# Substitutions in a minibinder against a death-on-curing family toxin

The surface this binder covers combines a largely hydrophobic patch between helices with neighbouring strands and a C-terminal tail. It belongs to a Chloroflexota death-on-curing family toxin from a type II toxin-antitoxin system. The binder has 63 residues and three helices.

Target: MGTSSSSLIYPSIEDIVETNKYLIQNSGGNLDGAGHFHNENSLKWVLDAIQYPFFDVDTYPTISDKAAILAWTIIDGHVFIDGNKRTGFMSMMVFLAGNGFYISAHEDELVNTAIKIATARTGNYTIEEFTEWVRTHLKLLYPSP

Starting binder: SVFREILEVLFDQAKANAETGDEGRSAELTDDHKAKLQEIAAKAHGGLTPEEMAEWQKKARNQ

Predicted structure:
Amino acid sequence: MGTSSSSLIYPSIEDIVETNKYLIQNSGGNLDGAGHFHNENSLKWVLDAIQYPFFDVDTYPTISDKAAILAWTIIDGHVFIDGNKRTGFMSMMVFLAGNGFYISAHEDELVNTAIKIATARTGNYTIEEFTEWVRTHLKLLYPSP
Amino acid sequence: SVFREILEVLFDQAKANAETGDEGRSAELTDDHKAKLQEIAAKAHGGLTPEEMAEWQKKARNQ
Repeated sequence: MGTSSSSLIYPSIEDIVETNKYLIQNSGGNLDGAGHFHNENSLKWVLDAIQYPFFDVDTYPTISDKAAILAWTIIDGHVFIDGNKRTGFMSMMVFLAGNGFYISAHEDELVNTAIKIATARTGNYTIEEFTEWVRTHLKLLYPSP
Repeated sequence: SVFREILEVLFDQAKANAETGDEGRSAELTDDHKAKLQEIAAKAHGGLTPEEMAEWQKKARNQ
């Protein structure tokens, strides 16, 4: 048995639901819809996809890949009745912080990026572009001296 | 849960930014919020020391 374990930790479906409820309860929105799904299957899919290879393919091998598709899927997949933009970004940031990372960006850049994801079906923004944005804004909670 | 603790720290930071009338400055974590997140993350990974977390993060960034 190893002397320590340093694998990534992942939020559960319940953690993501609690995030949606918390954000609506504490920053506004449709209280009756808080924590309720519009598209639960997309959330189930992404949580499995970032943890387990499908058909021996690791589609999301890096932490930036995993973080990006988590946020993207919640927003573009319309997972919740309300609060998908907020929930998507917060869930990604919560996942990153639990693993020792954070996103460094101006507040309005976070908002604009969430809007680009939400309008991607009629715009030119892609998951590949968002993944690169995550990778270039990723910082360590424990930087080396 | 660990993720609920993190959620509350990050929301607290976001709320504080909104209340100060953020003027587009970088929303970098304050030293206080960073220290809270460091403590939570280290506990989630088995109580690693800061040095151990720094080493772990170098490896994890490339996964």

All structures and effects on binding here are computed, not measured. Substitutions are always in the binder, and each mutant is compared with its parent, the best design so far.

## p.His45Tyr, p.Leu48His and p.Trp56Leu

What follows from exchanging these three side chains?

Predicted affinity falls. Tyr45 trades a hydrogen bond to target Gly98 for bonds to target Ser7 and Asn99, and position 48 has little contact to lose. Leu56 gives up tryptophan's hold on target Ser6, Leu8 and Asn99, the likeliest cost.

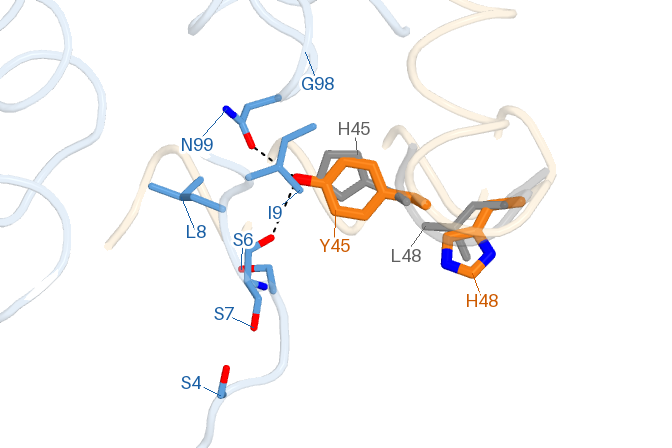
p.His45Tyr and p.Leu48His near target Ser7, Ile9 and Asn99, with old side chains gray, new ones orange and target residues blue. In every panel, a dashed line is a polar contact in that particular model; the text counts only contacts that most of the models share.

## p.Phe3Asp, p.Met53Ile and p.Trp56Tyr

How does a set with an acid in the first helix fare?

Predicted binding is weaker. Asp3 loses packing on target Ile9, Tyr10 and Pro11 and sits near target Asp15, where like charges probably repel. Ile53 still touches target Tyr142, while Tyr56 rests only on target Ser7.

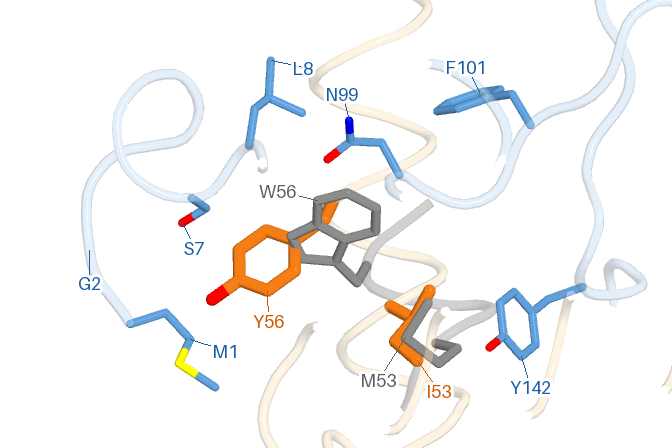
p.Trp56Tyr and p.Met53Ile with target Ser7, Asn99 and Tyr142.

## p.Met53Arg, p.Gln57Arg and p.Gln63Met

What do two arginines and a terminal methionine do?

They are predicted to be deleterious together. Arg53 stays against target Tyr142, but Arg57 lacks glutamine's hydrogen bond to that residue's backbone, which may matter. Met63 swaps a backbone bond for packing on target Ile63 and Phe101.

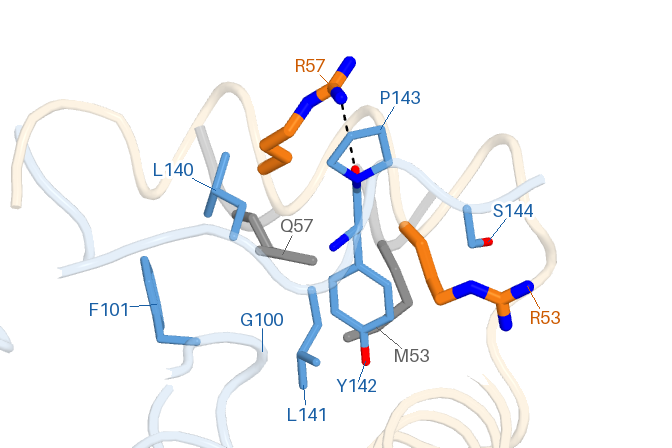
p.Gln57Arg and p.Met53Arg with target Leu140 and Tyr142.

## p.Phe3Trp, p.Phe11Tyr and p.Asn17Leu

What happens when the first helix takes larger rings and a leucine?

Predicted affinity is about unchanged, so the parent stays. Trp3 reaches target Ile16, Thr19 and Phe95 but leaves target Ile9 and Tyr10, perhaps an even trade. Tyr11 adds a hydrogen bond to the backbone of target Asn26, and Leu17 only grazes the target.

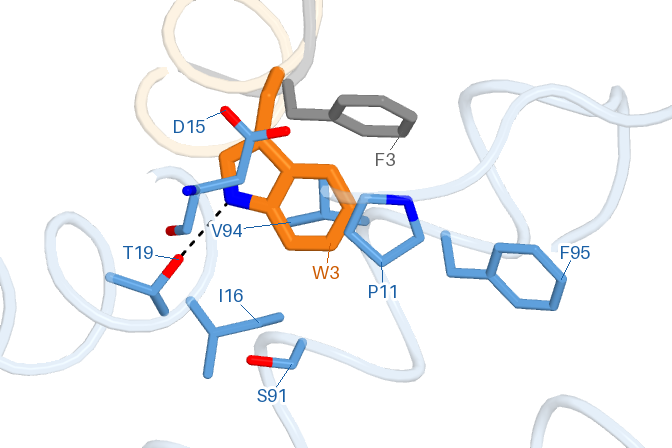
p.Phe3Trp with target Asp15, Thr19 and Phe95.

## p.Arg4Ser, p.Leu7Glu and p.His45Met

Where does this reshuffling of charge lead?

Predicted affinity drops. Ser4 loses the salt bridge to target Glu18, and Met45 loses the bond to target Gly98. Glu7 hydrogen-bonds to target Thr19 but brings charge against target Tyr22 and Met90, where leucine seems better suited.

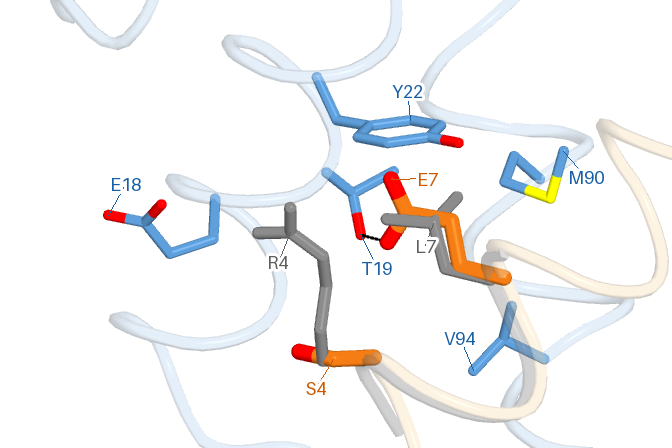
p.Leu7Glu and p.Arg4Ser with target Glu18, Thr19 and Tyr22.

## p.Phe3Ile, p.Leu48Phe and p.Met53Phe

Does it matter where the phenylalanines sit?

This arrangement gives weaker predicted binding. Ile3 is hydrophobic but apparently too short to reach target Ile9 and Tyr10. Phe48 finds no lasting partner, and Phe53 leaves target Tyr142 for target Gly100.

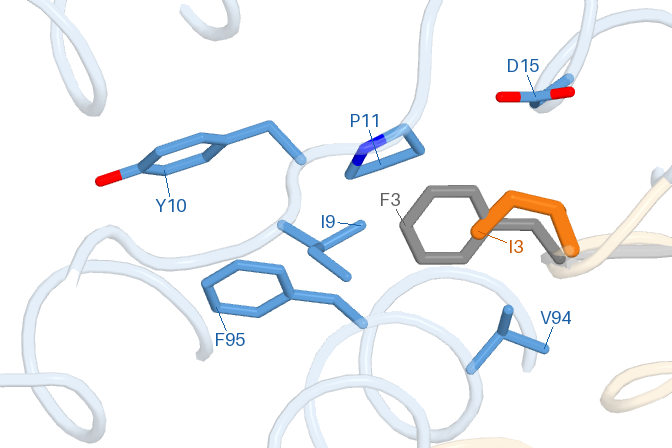
p.Phe3Ile with target Ile9, Tyr10 and Val94.

## p.Phe3Trp, p.Gln13Arg and p.Trp56Tyr

How do two earlier substitutions behave alongside an arginine?

Predicted affinity rises, and this mutant becomes the parent. Trp3 now keeps all of phenylalanine's partners and adds target Phe95 and Gly98. Tyr56 hydrogen-bonds to target Asn99 and the backbone of target Ser7, while Arg13 makes no steady contact. Both rings sit differently than in earlier mutants, so their value probably depends on context.

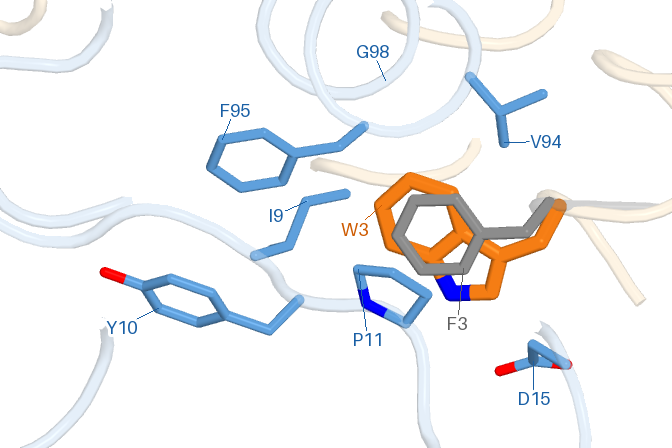
p.Phe3Trp with target Ile9, Tyr10, Phe95 and Gly98.

## p.Phe11Leu, p.Glu28Thr and p.Lys34Ile

What comes of three smaller side chains?

The set is predicted to be deleterious. Leu11 keeps target Tyr22 but loses target Leu23, Asn26 and Ser27. In the loop, Thr28 gives up target Tyr102 and a salt bridge to target Lys139, and Ile34 only brushes that tyrosine. Any of these losses could contribute.

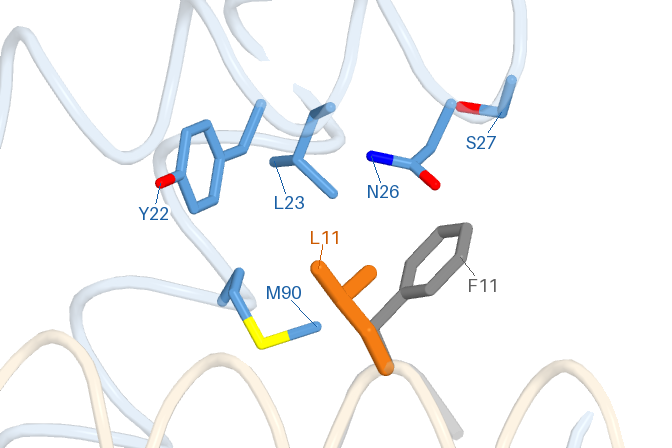
p.Phe11Leu with target Tyr22, Leu23 and Asn26.

## p.Lys34Met, p.Ala54Arg and p.Arg61Leu

What is the effect of removing two positive charges and adding another?

Predicted binding is stronger, and all three substitutions enter the new parent. Where alanine hardly reaches the target's tail, Arg54 lies against its Tyr142 and Pro145 and hydrogen-bonds to its Pro143 backbone. Met34 and Leu61 each shed a hydrogen bond but remain on target Tyr102 and Phe101, respectively, rings that plausibly suit nonpolar partners.

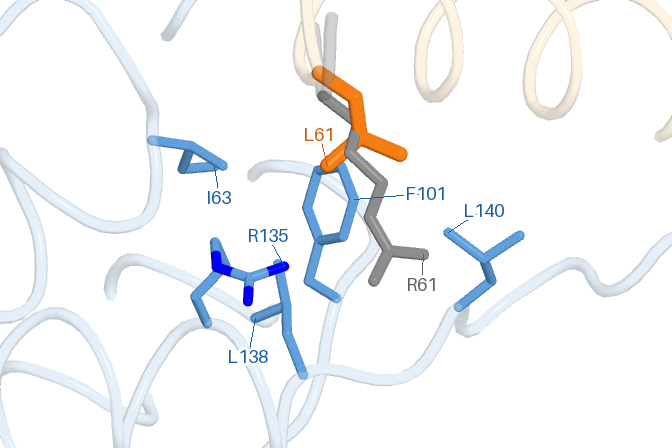
p.Arg61Leu with target Phe101 and Leu138.

## p.Phe11Tyr, p.Pro50Val and p.Lys59Glu

How does Tyr11 fare with two changes in the third helix?

The combination is predicted to be neutral and is not kept. Tyr11 again bonds to target Asn26, Val50 loosens contact with target Tyr142, and position 59 has no steady partner with either charge.

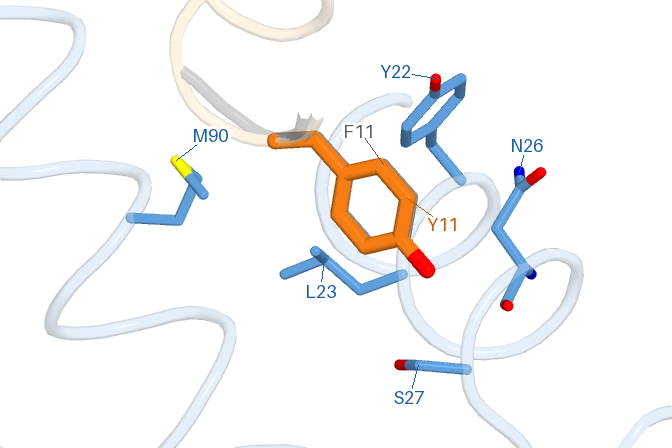
p.Phe11Tyr with target Tyr22 and Asn26.

## p.Phe11Tyr, p.Arg54Ala and p.Gln57Arg

What if Tyr11 comes with an arginine moved along the third helix?

Predicted affinity falls. Tyr11 behaves as before, but Ala54 releases target Pro143 and Pro145. Arg57 turns toward target Asn99, abandoning glutamine's bonds to the backbone of target Leu141 and Tyr142. A looser grip on the tail is the likely cause.

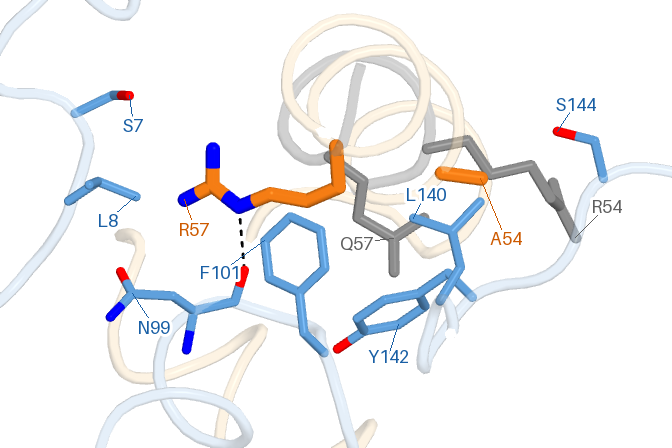
p.Gln57Arg and p.Arg54Ala with target Asn99, Phe101 and Tyr142.

## p.Phe11Tyr, p.Ser26Phe and p.Arg54Ala

And if Tyr11 and Ala54 are joined by a ring in the loop?

Predicted binding weakens. Phe26, like serine, only skims target His106, and Ala54 again loses most contact with the tail. Since Tyr11 appears in two neutral mutants, suspicion falls on Ala54, though Phe26 is not excluded.

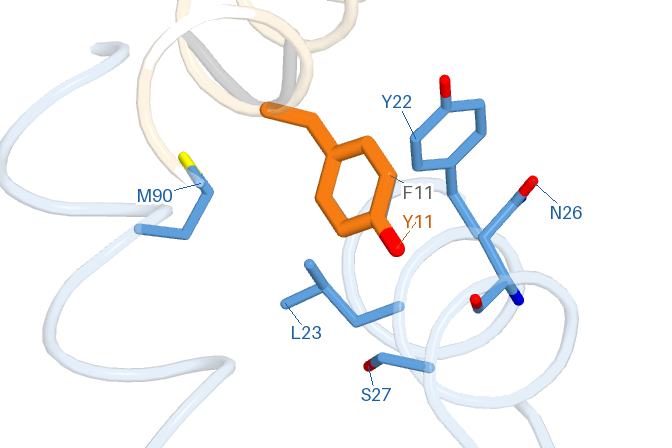
p.Phe11Tyr with target Leu23, Asn26 and Ser27.

## p.Leu37Met, p.Ala41Leu and p.Leu61Glu

What do longer side chains in the second helix and an acid in the third bring?

They lower predicted affinity. Met37 gains target Ala97 and Leu41 settles on target Ala97 and Gly98, but binder Gln38 stops packing against target Leu141, which suggests crowding. Glu61 also sets a negative charge against target Phe101.

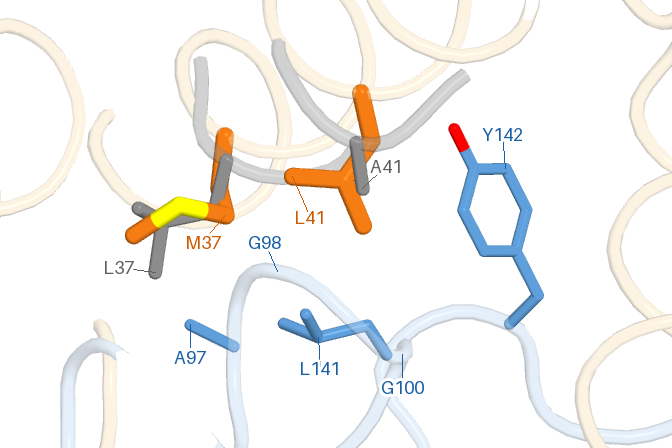
p.Ala41Leu and p.Leu37Met with target Ala97, Gly98 and Leu141.

## p.Ala41Leu, p.Ala42Gln and p.Pro50Leu

How does Leu41 do in different company?

This mutant, too, is predicted to bind more weakly. Gln42 gains packing on target Tyr142 and Leu50 retains it, yet binder Gln38 again slips off target Leu141. The repetition hints that position 41 needs a small residue, although Leu41 is never tested alone.

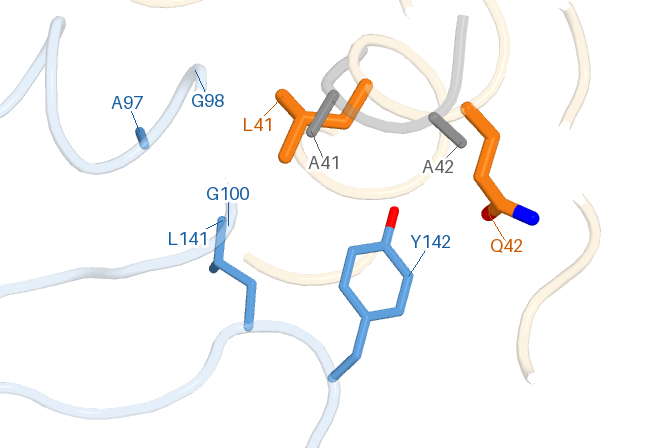
p.Ala41Leu and p.Ala42Gln with target Gly98, Leu141 and Tyr142.

## p.Ile6Val, p.Leu10Phe and p.Leu37Asp

What results from resizing two hydrophobic residues and charging a third?

Predicted affinity declines. Val6 loses target Ala97, Phe10 picks it up, and binder Trp3 shifts away from target Ile9 and Tyr10. Asp37 puts a carboxylate against target Leu141, probably paying to shed water without gaining a polar partner.

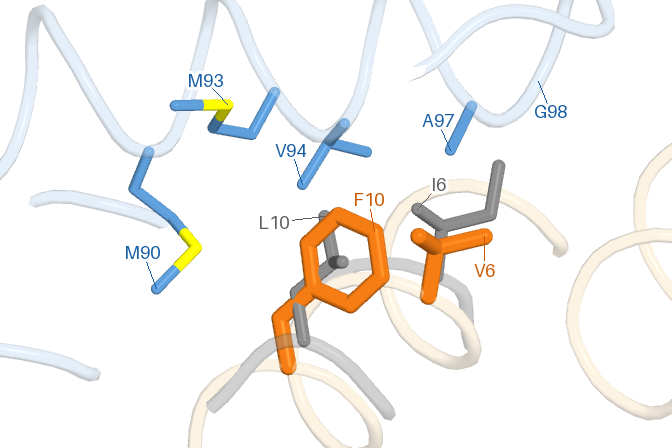
p.Leu10Phe and p.Ile6Val with target Met90, Val94 and Ala97.

## p.Trp3Tyr, p.Ala44Thr and p.Arg54Lys

How much do three fairly conservative substitutions matter?

Together they are predicted to be deleterious. Thr44 gains packing on target Ile9, but Tyr3, though bonded to target Thr19, leaves target Ile9, Tyr10, Phe95 and Gly98. Lys54 keeps only target Tyr142, suggesting that positive charge alone cannot replace arginine's reach and hydrogen bonding.

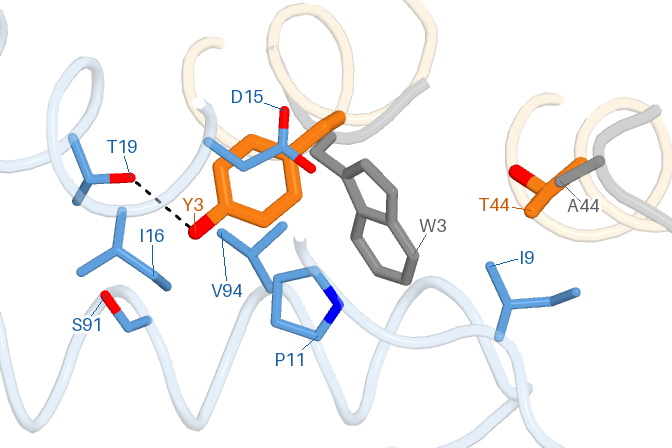
p.Trp3Tyr and p.Ala44Thr with target Ile9, Thr19 and Val94.

## The final design

The best design carries p.Phe3Trp, p.Gln13Arg, p.Lys34Met, p.Ala54Arg, p.Trp56Tyr and p.Arg61Leu. Its predicted binding is far stronger than the starting binder's, and its interface is modelled with confidence. The substitutions arrive in threes, so their individual shares are unknown.

Final binder: SVWREILEVLFDRAKANAETGDEGRSAELTDDHMAKLQEIAAKAHGGLTPEEMREYQKKALNQ

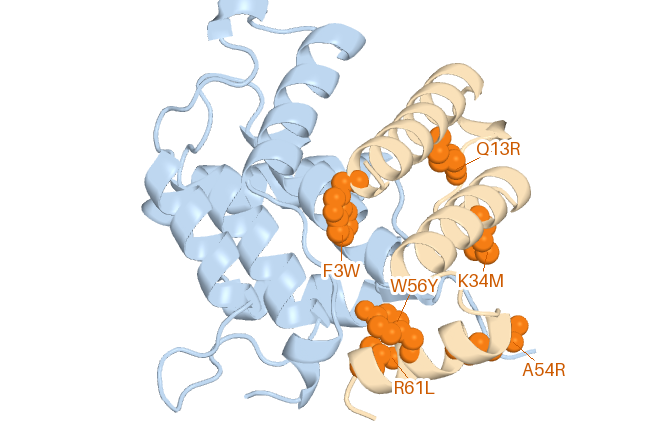
The final complex, with the target pale blue, the binder pale orange and side chains that differ from the start as orange spheres.

## What this target wants from a binder

Along the binder's first helix, the predictions favor tryptophan at position 3, aliphatic residues at 6, 7 and 10 over the patch around target Met90 and Val94, and phenylalanine or tyrosine at 11. Binder Arg4 and Glu28 supply salt bridges to target Glu18 and Lys139.

At the target's tail, the predictions favor binder Gln38 and Gln57 for backbone hydrogen bonds, Arg54 for reach and Leu37 for nonpolar packing. Nearby, binder Tyr56 bonds to target Ser7 and Asn99, while binder Met34 and Leu61 cover aromatic rings on the strands.

The predictions disfavor mutants with acids at binder positions 3, 7, 37 or 61, leucine at 41, arginine at 57, or smaller side chains at 3, 11 or 54. Added contacts do not reliably strengthen predicted binding, particularly when existing ones are displaced.